The target is an S1 motif domain-containing protein from a Thorarchaeota archaeon.

Target sequence: MNKTLSGRIASHTLGRFGGKDIRYGFIGLELPSGEHVRAKVDKYTESETFQIGEQVEVDVETLGDTDIWVARKIRKLH

Starting antibody Fv, numbered sequentially along each chain: VH: QVQLVQSGPEVKKPGTSMKISCKASGFTSKSLLFQWVRQARGQRLEWIGWIELYDGLTNYAQKFQERVTITRDMSTSTAYMELSSLRSEDTAVYYCAALSLSTVHRDYWGQGTLVTVSS VL: DIQMTQSPSSLSASVGDRVTITCRASQSVGYNVNWYQQKPGRAPKLLIYAVRFLQSGVPSRFSGSGSGTDFTLTISSLQPEDFATYYCQQEQMLTFTFGQGTKLEIK

A model of the two together, with the target as the first chain:
Amino acid sequence: MNKTLSGRIASHTLGRFGGKDIRYGFIGLELPSGEHVRAKVDKYTESETFQIGEQVEVDVETLGDTDIWVARKIRKLH
Amino acid sequence: QVQLVQSGPEVKKPGTSMKISCKASGFTSKSLLFQWVRQARGQRLEWIGWIELYDGLTNYAQKFQERVTITRDMSTSTAYMELSSLRSEDTAVYYCAALSLSTVHRDYWGQGTLVTVSS
Amino acid sequence: DIQMTQSPSSLSASVGDRVTITCRASQSVGYNVNWYQQKPGRAPKLLIYAVRFLQSGVPSRFSGSGSGTDFTLTISSLQPEDFATYYCQQEQMLTFTFGQGTKLEIK
């Protein structure tokens, strides 16, 4: 399932594992409704920003057969 | 109605290993990050590590890196934590906690497992 | 690993008091700080995530603030059920470390 979310980056937990050049973790978005949602970030995520407070659009899709959202693109809003 | 159920209490001798389990039910399976946290009597909470149920990725606190192994069985939504080379200071209540990766900051905790290490 | 230092380690207060608990990280954690409440013999309970957001079912008298290295939990009007131990927790870089705790006791 593919979806585009618009909101403010409210949190993130990002890291790398074992000398690998893999960015991995999660971001939290505060949506205009006030709802706070989470998306996974992996090595395939293309992002313009991870800065807390930034207004963004995030293209998400489900990871495999799970209900985990994975961020594919994170774009700054103008 | 989500629930984490941990295996029962254990008494161990120094130098041995222990392995405890945490089974999740009521979740949509495979969307969980399991954490292990311990607390000795009267002491602070101490994070041990986590495992992601879906892909088996782990991360361990530096203090435990050489002695801990966290594993999972995705088909039963169960996480396991094994701690080797036990010492008396490893006596604690061991908690599992689960974080749903599909929703923000749902906080689910098991009932705790007392592990006592004494000669 | 990032260390979290709480202050004070214990605090005596009366019902109705405004209570402030602080937490300092050994390096910047941005907004990756949660607050937990724990009562004796019970597992911890999440109160606040990402510094300022209340977990579902948590009373509005709880609030959080801060960024970077300095974080604060505030209880605006203390209730009898709020006597417990409080922990801050960071989750920067997928490492999850707790402060040493603040025991809040009835005066």
């Amino acid at each position: 399932m593919n979806k585009t979310l618009s909101g403010r980056i409210a949190s993130h937990t990002l890291g790398r594992f074992g000398g690998k050049d893999i960015r991995y973790g999660f971001i939290g978005l505060e949506l205009p409704s006030g709802e706070h949602v989470r998306a996974k970030v992996d090595k395939y995520t293309e992002s313009e920003t991870f800065q807390i407070g930034e207004q963004v659009e995030v293209d998400v899709e489900t990871l495999g057969d799970t209900d985990i959202w994975v961020a594919r693109k994170i774009r700054k809003l103008h | 109605q989500v629930q984490l159920v941990q295996s029962g209490p254990e008494v161990k001798k120094p130098g041995t290993s222990m392995k405890i389990s945490c089974k999740a039910s009521g979740f949509t399976s495979k969307s969980l990050l399991f954490q292990w946290v311990r607390q000795a009597r009267g002491q602070r909470l101490e994070w041990i590590g986590w495992i992601e149920l879906y892909d088996g990725l782990t991360n361990y606190a530096q203090k435990f890196q050489e002695r801990v192994t966290i594993t999972r069985d995705m088909s039963t939504s169960t996480a396991y934590m094994e701690l080797s080379s036990l010492r008396s200071e490893d006596t604690a209540v061991y908690y599992c906690a689960a974080l749903s990766l599909s929703t923000v900051h749902r906080d689910y905790w098991g009932q705790g497992t007392l592990v006592t290490v004494s000669s | 690993d990032i260390q979290m230092t709480q202050s004070p380690s214990s605090l005596s207060a009366s019902v109705g008091d405004r209570v402030t608990i602080t937490c300092r990280a050994s390096q910047s954690v941005g907004y990756n700080v949660n607050w937990y409440q724990q009562k004796p013999g019970r597992a911890p309970k999440l109160l606040i995530y990402a510094v300022r957001f209340l977990q579902s079912g948590v009373p509005s008298r709880f609030s959080g603030s801060g960024s970077g290295t300095d974080f604060t939990l505030t209880i605006s009007s203390l209730q009898p059920e709020d006597f417990a131990t409080y922990y801050c927790q960071q989750e920067q870089m997928l490492t999850f470390t707790f402060g040493q705790g603040t025991k809040l006791e009835i005066k």

All structures and binding effects here are computed, not measured, and may be mistaken.

## Round 1: VH 102 and VL 31

Aspartate in place of VH Ser102, with arginine in place of VL Tyr31, lowers predicted affinity. Ser102 lies against target Asp67 and Tyr31 against target Ile52, but the variant cannot be placed reliably. Like charges may repel at Asp67, or arginine may make a poor partner for the nonpolar Ile52. The starting design remains the incumbent.

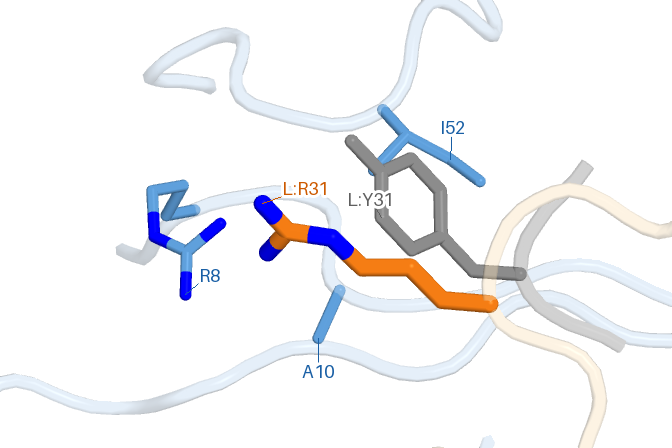
Arginine in place of VL Tyr31 near target Arg8, Ala10 and Ile52, with the old side chain gray, the new one orange and target residues blue. These views use one predicted model apiece and draw its polar contacts as dashes; some don't hold up in repeat predictions, and the text doesn't count them.

## Round 2: VL 32

With tyrosine in place of VL Asn32, predicted affinity falls. The asparagine, in CDR-L1, hydrogen-bonds to target Thr13 and the backbone of target His12. The variant has no dependable binding geometry, perhaps because a bulky ring cannot reproduce these short polar links.

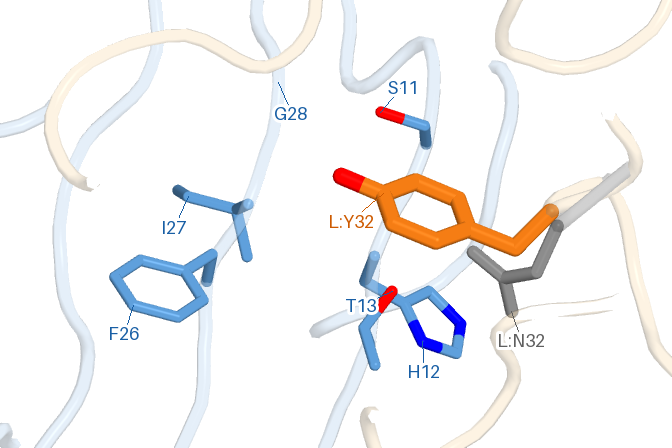
Tyrosine in place of VL Asn32, laid onto the earlier pose, near target Ser11, His12 and Thr13.

## Round 3: VL 93

Lysine in place of VL Met93 raises predicted affinity. Methionine only grazes target Thr13, Leu14 and Gly15, and lysine brushes just the first two, so the contacts do not explain the gain. Lys93 joins the incumbent.

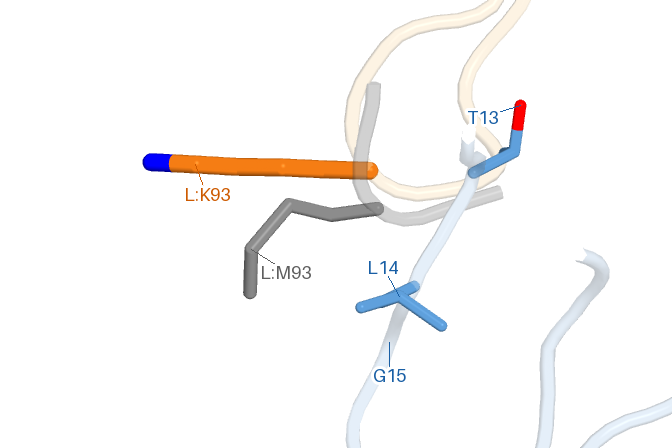
Lysine in place of VL Met93 near target Thr13, Leu14 and Gly15.

## Round 4: VH 57 and VL 94

Predicted affinity drops with tryptophan in place of VH Leu57 and methionine in place of VL Leu94. Both leucines rest on target Phe17 and Tyr24, and Leu94 also reaches target Thr13 and Phe26. No convincing complex emerges. Reshaping both sides of this shared aromatic patch may spoil the fit, though neither mutation can be singled out.

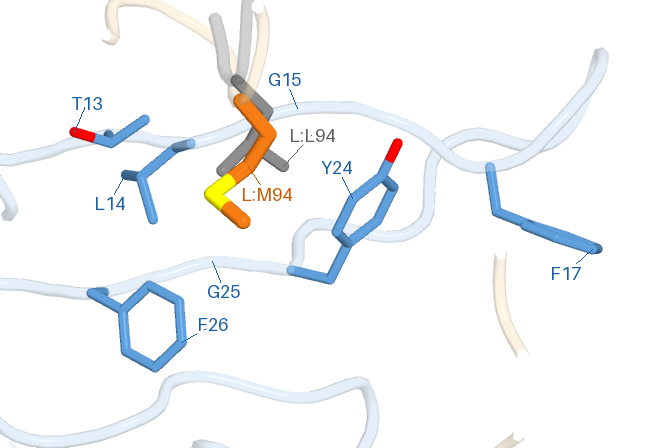
Methionine in place of VL Leu94 near target Thr13, Phe17, Tyr24 and Phe26.

## Round 5: VL 94

On its own, methionine in place of VL Leu94 lowers predicted affinity. Leucine's seat on the target aromatics gives way to an uncertain binding mode. Methionine is similarly hydrophobic but unbranched and more flexible, and seems not to replace leucine's packing with these particular neighbors around it.

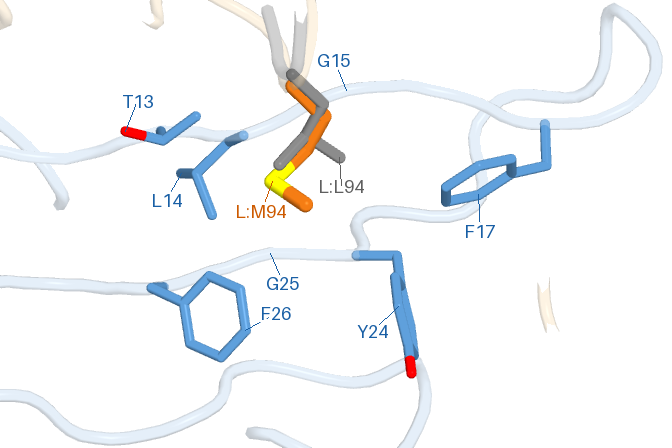
Methionine in place of VL Leu94 near target Gly15, Phe17, Tyr24 and Phe26.

## Round 6: VH 52 and VH 101

Leucine in place of VH Glu52 and isoleucine in place of VH Leu101 together reduce predicted affinity. Glu52 forms a salt bridge with target Lys40, while Leu101 nestles against target Phe26 and Ile68. The variant's position is unresolved. Losing the charge partner is a plausible cause, but isoleucine's different branching could also matter.

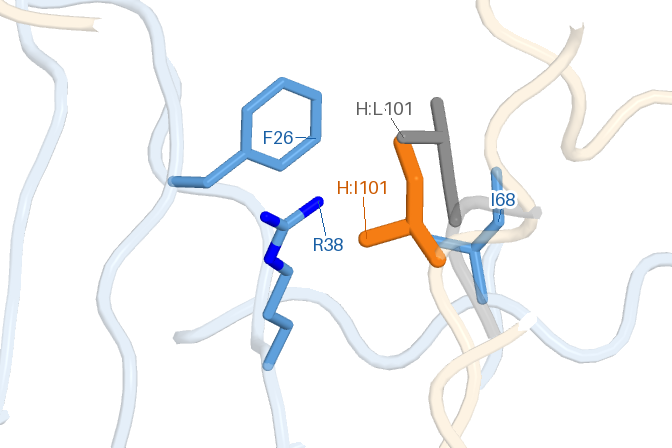
Isoleucine in place of VH Leu101 near target Phe26, Arg38 and Ile68.

## Round 7: VH 58 and VL 93

Valine in place of VH Thr58, with arginine in place of VL Lys93, leaves predicted affinity about level. Thr58 has no persistent target contact, and valine only skims target Phe17. Arg93 trades lysine's glancing contacts for a backbone hydrogen bond with target Thr13. Both mutations are conservative and appear peripheral, and the incumbent stands.

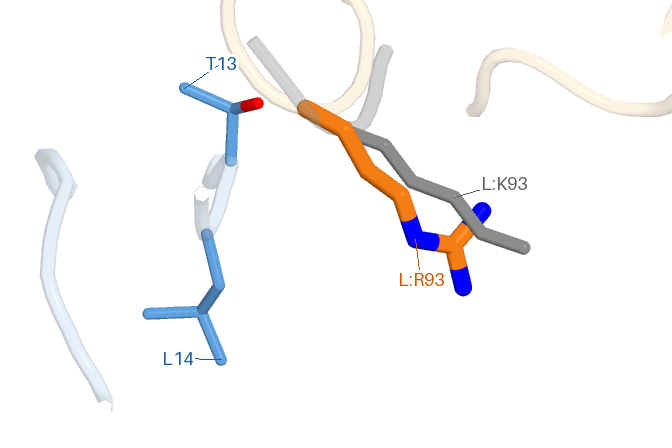
Arginine in place of VL Lys93 near target Thr13 and Leu14.

## Round 8: VH 57 and VL 91

Given alanine in place of VH Leu57 and aspartate in place of VL Glu91, predicted affinity falls. Leu57 covers target Phe17 and Tyr24, and Glu91 makes a backbone hydrogen bond with target Thr13. The variant cannot be positioned with confidence. Both side chains shrink, and alanine in particular probably leaves the rings poorly covered.

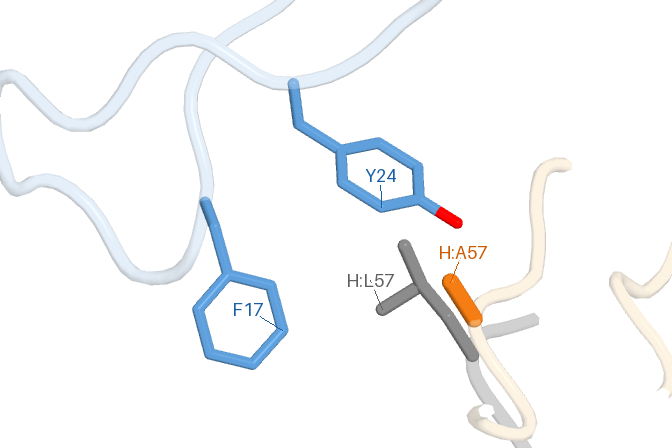
Alanine in place of VH Leu57 near target Phe17 and Tyr24.

## Round 9: VH 52 and VL 94

Predicted affinity is essentially unchanged by aspartate in place of VH Glu52 and methionine in place of VL Leu94. Asp52 keeps the salt bridge to target Lys40 and adds packing and a hydrogen bond with target Tyr24. Met94 leaves target Phe17, reaches target Gly25 and gains a backbone hydrogen bond with target Thr13.

Elsewhere, VH Trp50 meets Tyr24 and VL Glu91 pairs with target Arg38, but VH Ser31 loses its hydrogen bond to target Asp67. Compared with round 5, the shorter acid seems to offset methionine's cost. The incumbent is retained.

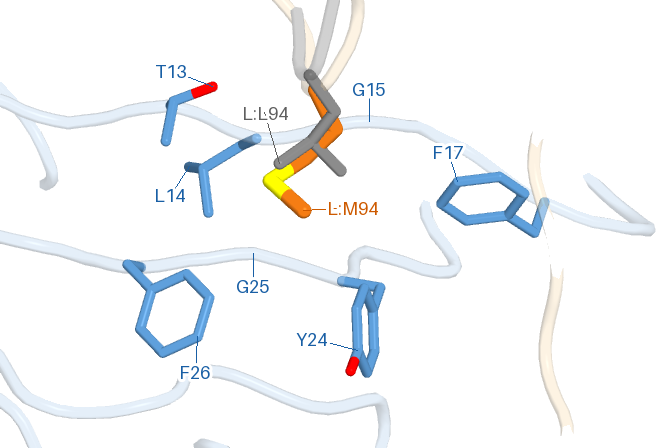
Methionine in place of VL Leu94 near target Thr13, Tyr24, Gly25 and Phe26.

## Round 10: VL 31 and VL 32

Leucine in place of VL Tyr31, with aspartate in place of VL Asn32, sends predicted affinity down. Leu31 still touches target Ile52 but exchanges target Ser11 for Ala10. Asp32 holds the backbone of target His12 yet loses the hydrogen bond to target Thr13, possibly because a carboxylate cannot donate one as an amide can. New packing between VH Trp50 and target Tyr24 does not compensate.

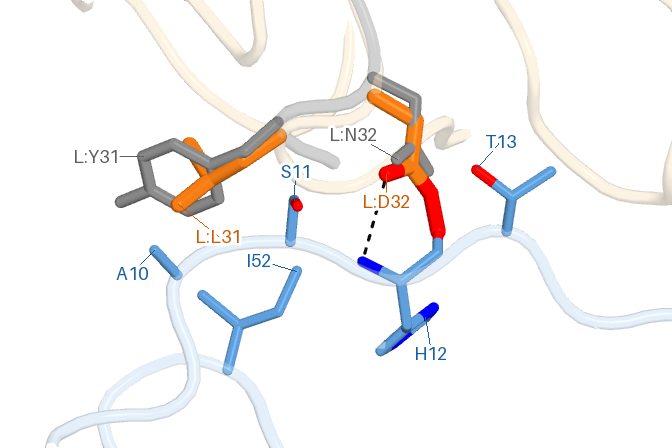
Leucine in place of VL Tyr31 and aspartate in place of VL Asn32 near target Ala10, Ser11, His12, Thr13 and Ile52.

## Round 11: VH 103

Predicted affinity rises with proline in place of VH Thr103. This CDR-H3 position keeps its packing on target Val37 and Trp69 and gains a main-chain hydrogen bond with the backbone of target Arg38. VH Ser102 also gains a backbone hydrogen bond with Arg38, although VH Asp55 loses its salt bridge to target Lys40. A nonpolar residue probably suits this site better and helps seat the loop along the target strand. Pro103 is carried forward.

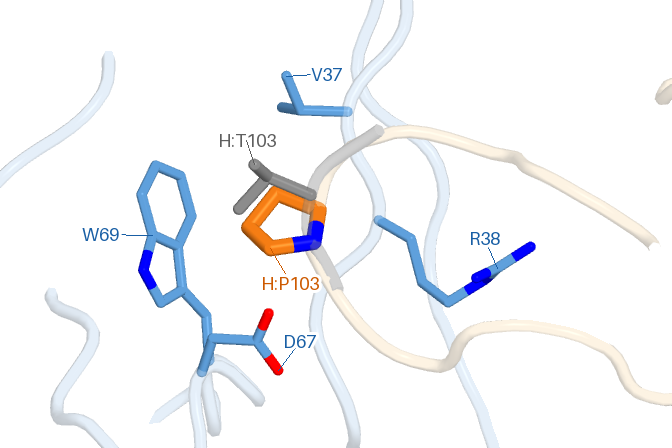
Proline in place of VH Thr103 near target Val37, Arg38 and Trp69.

## Round 12: VH 57 and VL 50

Arginine in place of VH Leu57 and leucine in place of VL Ala50 bring a fall in predicted affinity. Arg57 gives up target Phe17 and scarcely reaches target Tyr24, whereas Leu50 firms up a faint contact with target His36. VH Lys30 gains a salt bridge to target Asp65, but VH Glu52 stops packing against Tyr24 and VL Tyr31 leaves target Ser11. The lost aromatic packing probably outweighs the additions.

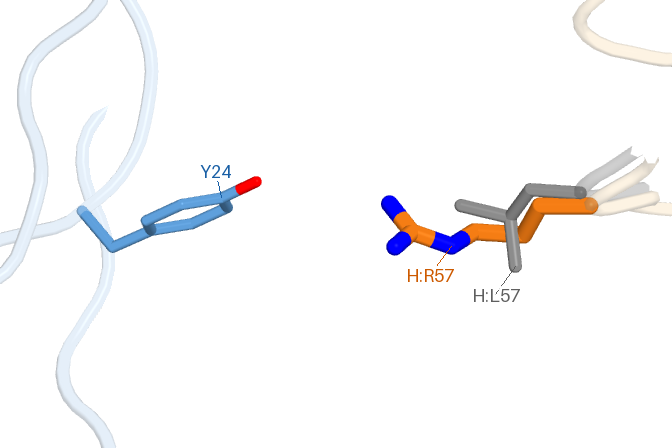
Arginine in place of VH Leu57 near target Tyr24, with the old binder laid onto the new pose.

## Round 13: VH 102 and VH 103

Threonine in place of VH Ser102, with leucine in place of VH Pro103, lifts predicted affinity. Thr102 stays against target Asp67 but drops the hydrogen bond with target Arg38. Leu103 keeps proline's contacts, including the backbone pairing, and extends to target Leu5 and Ala39.

Nearby, VH Thr28 meets Asp67 as VH Ser29 loses its hydrogen bond there, and VH Tyr54 reaches target Ile68. Fuller occupation of the hydrophobic site is a likely explanation, though the two mutations are not separated. Both enter the incumbent.

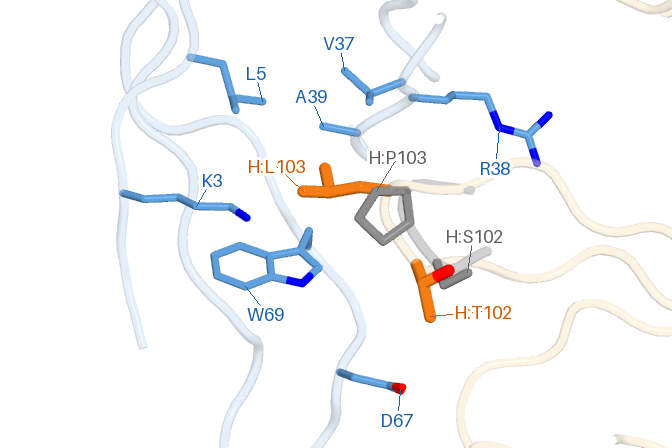
Threonine in place of VH Ser102 and leucine in place of VH Pro103 near target Leu5, Val37, Ala39, Asp67 and Trp69.

## Round 14: VL 31 and VL 53

Predicted affinity declines with phenylalanine in place of VL Tyr31 and histidine in place of VL Phe53. Phe31 keeps target Ile52 but loses target Ser11. His53 keeps target Glu30 and His36 but loses target Ala10. VL Ala50 settles against His36, yet the smaller side chains appear to leave too much of the neighboring strand uncovered.

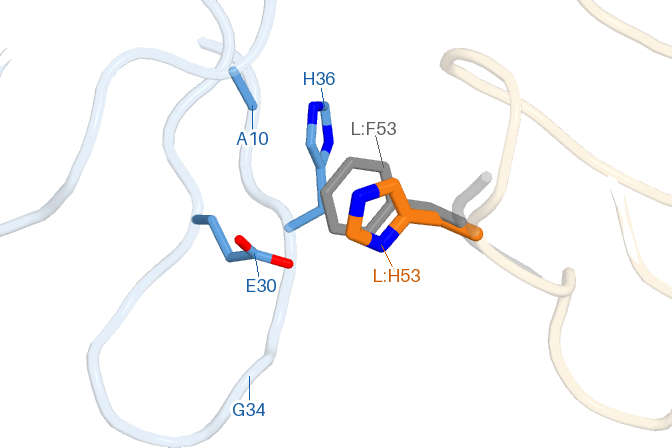
Histidine in place of VL Phe53 near target Ala10, Glu30 and His36.

## Round 15: VL 52 and VL 94

With glycine in place of VL Arg52 and tyrosine in place of VL Leu94, predicted affinity falls steeply. Arg52 forms a salt bridge with target Glu30, and Leu94 sits among the target aromatics. No credible arrangement is found for the variant. Glycine removes the charge, and a rigid tyrosine may crowd the rings, so either could be responsible.

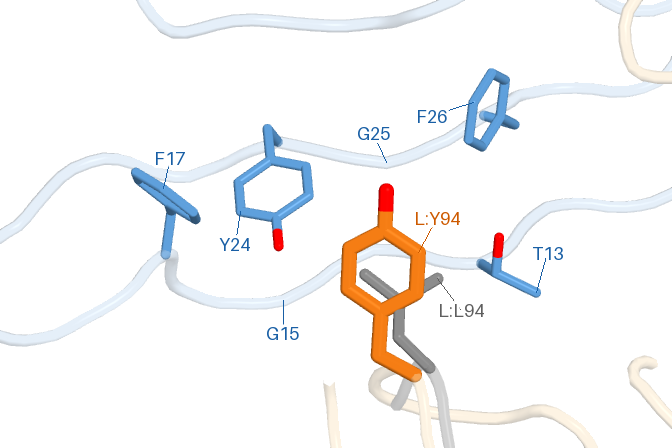
Tyrosine in place of VL Leu94 near target Phe17, Tyr24 and Phe26.

## Round 16: VH 105 and VL 30

Isoleucine in place of VH His105, with serine in place of VL Gly30, raises predicted affinity. Ile105 loses histidine's hydrogen bond to target Arg38 but still lies against it, and VL Tyr49 now packs and hydrogen-bonds there. Ser30 lightly touches target Ile52, where glycine had no lasting contact, while VL Tyr31 leaves target Ser11. Isoleucine may suit arginine's aliphatic stem, or serine may steady CDR-L1. The incumbent takes both.

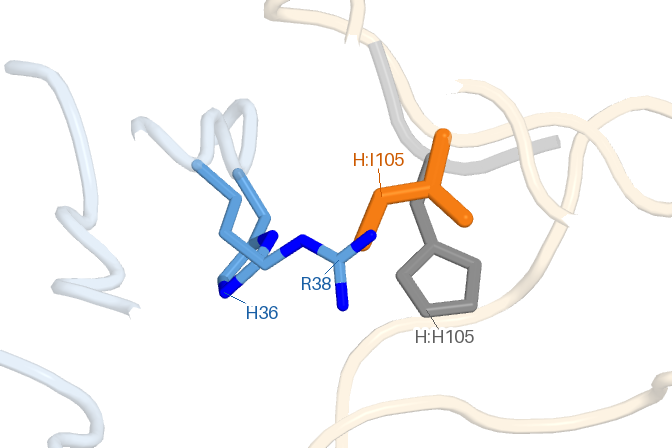
Isoleucine in place of VH His105 near target His36 and Arg38.

## Round 17: VH 52 and VL 94

Aspartate in place of VH Glu52 and methionine in place of VL Leu94, tried on the current incumbent, increase predicted affinity. Asp52 preserves glutamate's contacts with target Tyr24 and Lys40. Met94 keeps Tyr24 and target Phe26, leaves target Phe17 and reaches target Gly15 and Gly25. Its packing on target Thr13 becomes a backbone hydrogen bond, and VL Glu91 gains one there too, while VL Tyr49 releases target Arg38.

The same pair made no difference in round 9, so its value seems to depend on the intervening mutations, in a way the contacts do not make clear. Both are kept.

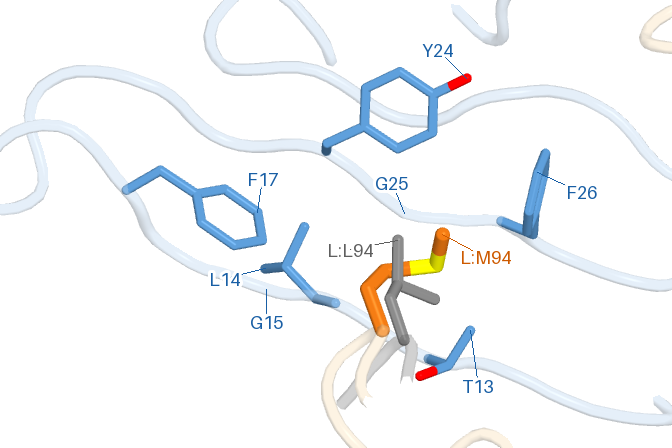
Methionine in place of VL Leu94 near target Thr13, Gly15, Tyr24, Gly25 and Phe26.

## What the predictions favor

This last incumbent is the best design, with a confidently modelled interface and predicted affinity far above that of the start. It carries VH Asp52, Thr102, Leu103 and Ile105, and VL Ser30, Lys93 and Met94.

Final sequence: VH: QVQLVQSGPEVKKPGTSMKISCKASGFTSKSLLFQWVRQARGQRLEWIGWIDLYDGLTNYAQKFQERVTITRDMSTSTAYMELSSLRSEDTAVYYCAALSLTLVIRDYWGQGTLVTVSS VL: DIQMTQSPSSLSASVGDRVTITCRASQSVSYNVNWYQQKPGRAPKLLIYAVRFLQSGVPSRFSGSGSGTDFTLTISSLQPEDFATYYCQQEQKMTFTFGQGTKLEIK

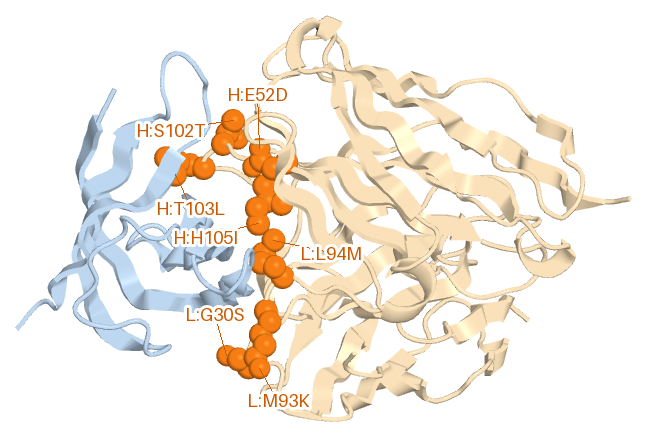
The final complex, with the target pale blue, the binder pale orange and side chains that differ from the start as orange spheres.

The predictions favor medium-sized hydrophobic side chains on the target's nonpolar patches. VH Leu103 fills the site formed by target Leu5, Val37, Ala39 and Trp69, its backbone paired with target Arg38, against which VH Ile105 rests. VH Leu57, VH Leu101 and VL 94 cover the target aromatics Phe17, Tyr24 and Phe26, joined by VH Leu33 and Trp50. Methionine at VL 94 is favored only alongside VH Asp52 and the other retained mutations.

Around this core, the predictions favor an acid at VH 52 for target Lys40, arginine at VL 52 for target Glu30, and a small neutral residue at VH 102 beside target Asp67. VL Tyr31, Asn32 and Phe53 suit the target strand from Ala10 to Thr13 and its surroundings, and VL 93 does well with a basic residue.

The clearest thing to avoid is tyrosine at VL 32. Removing either salt bridge, placing an acid beside target Asp67, putting tyrosine at VL 94, or making VH 57 tiny, bulky or charged also looks unfavorable, although each was tried only together with another mutation.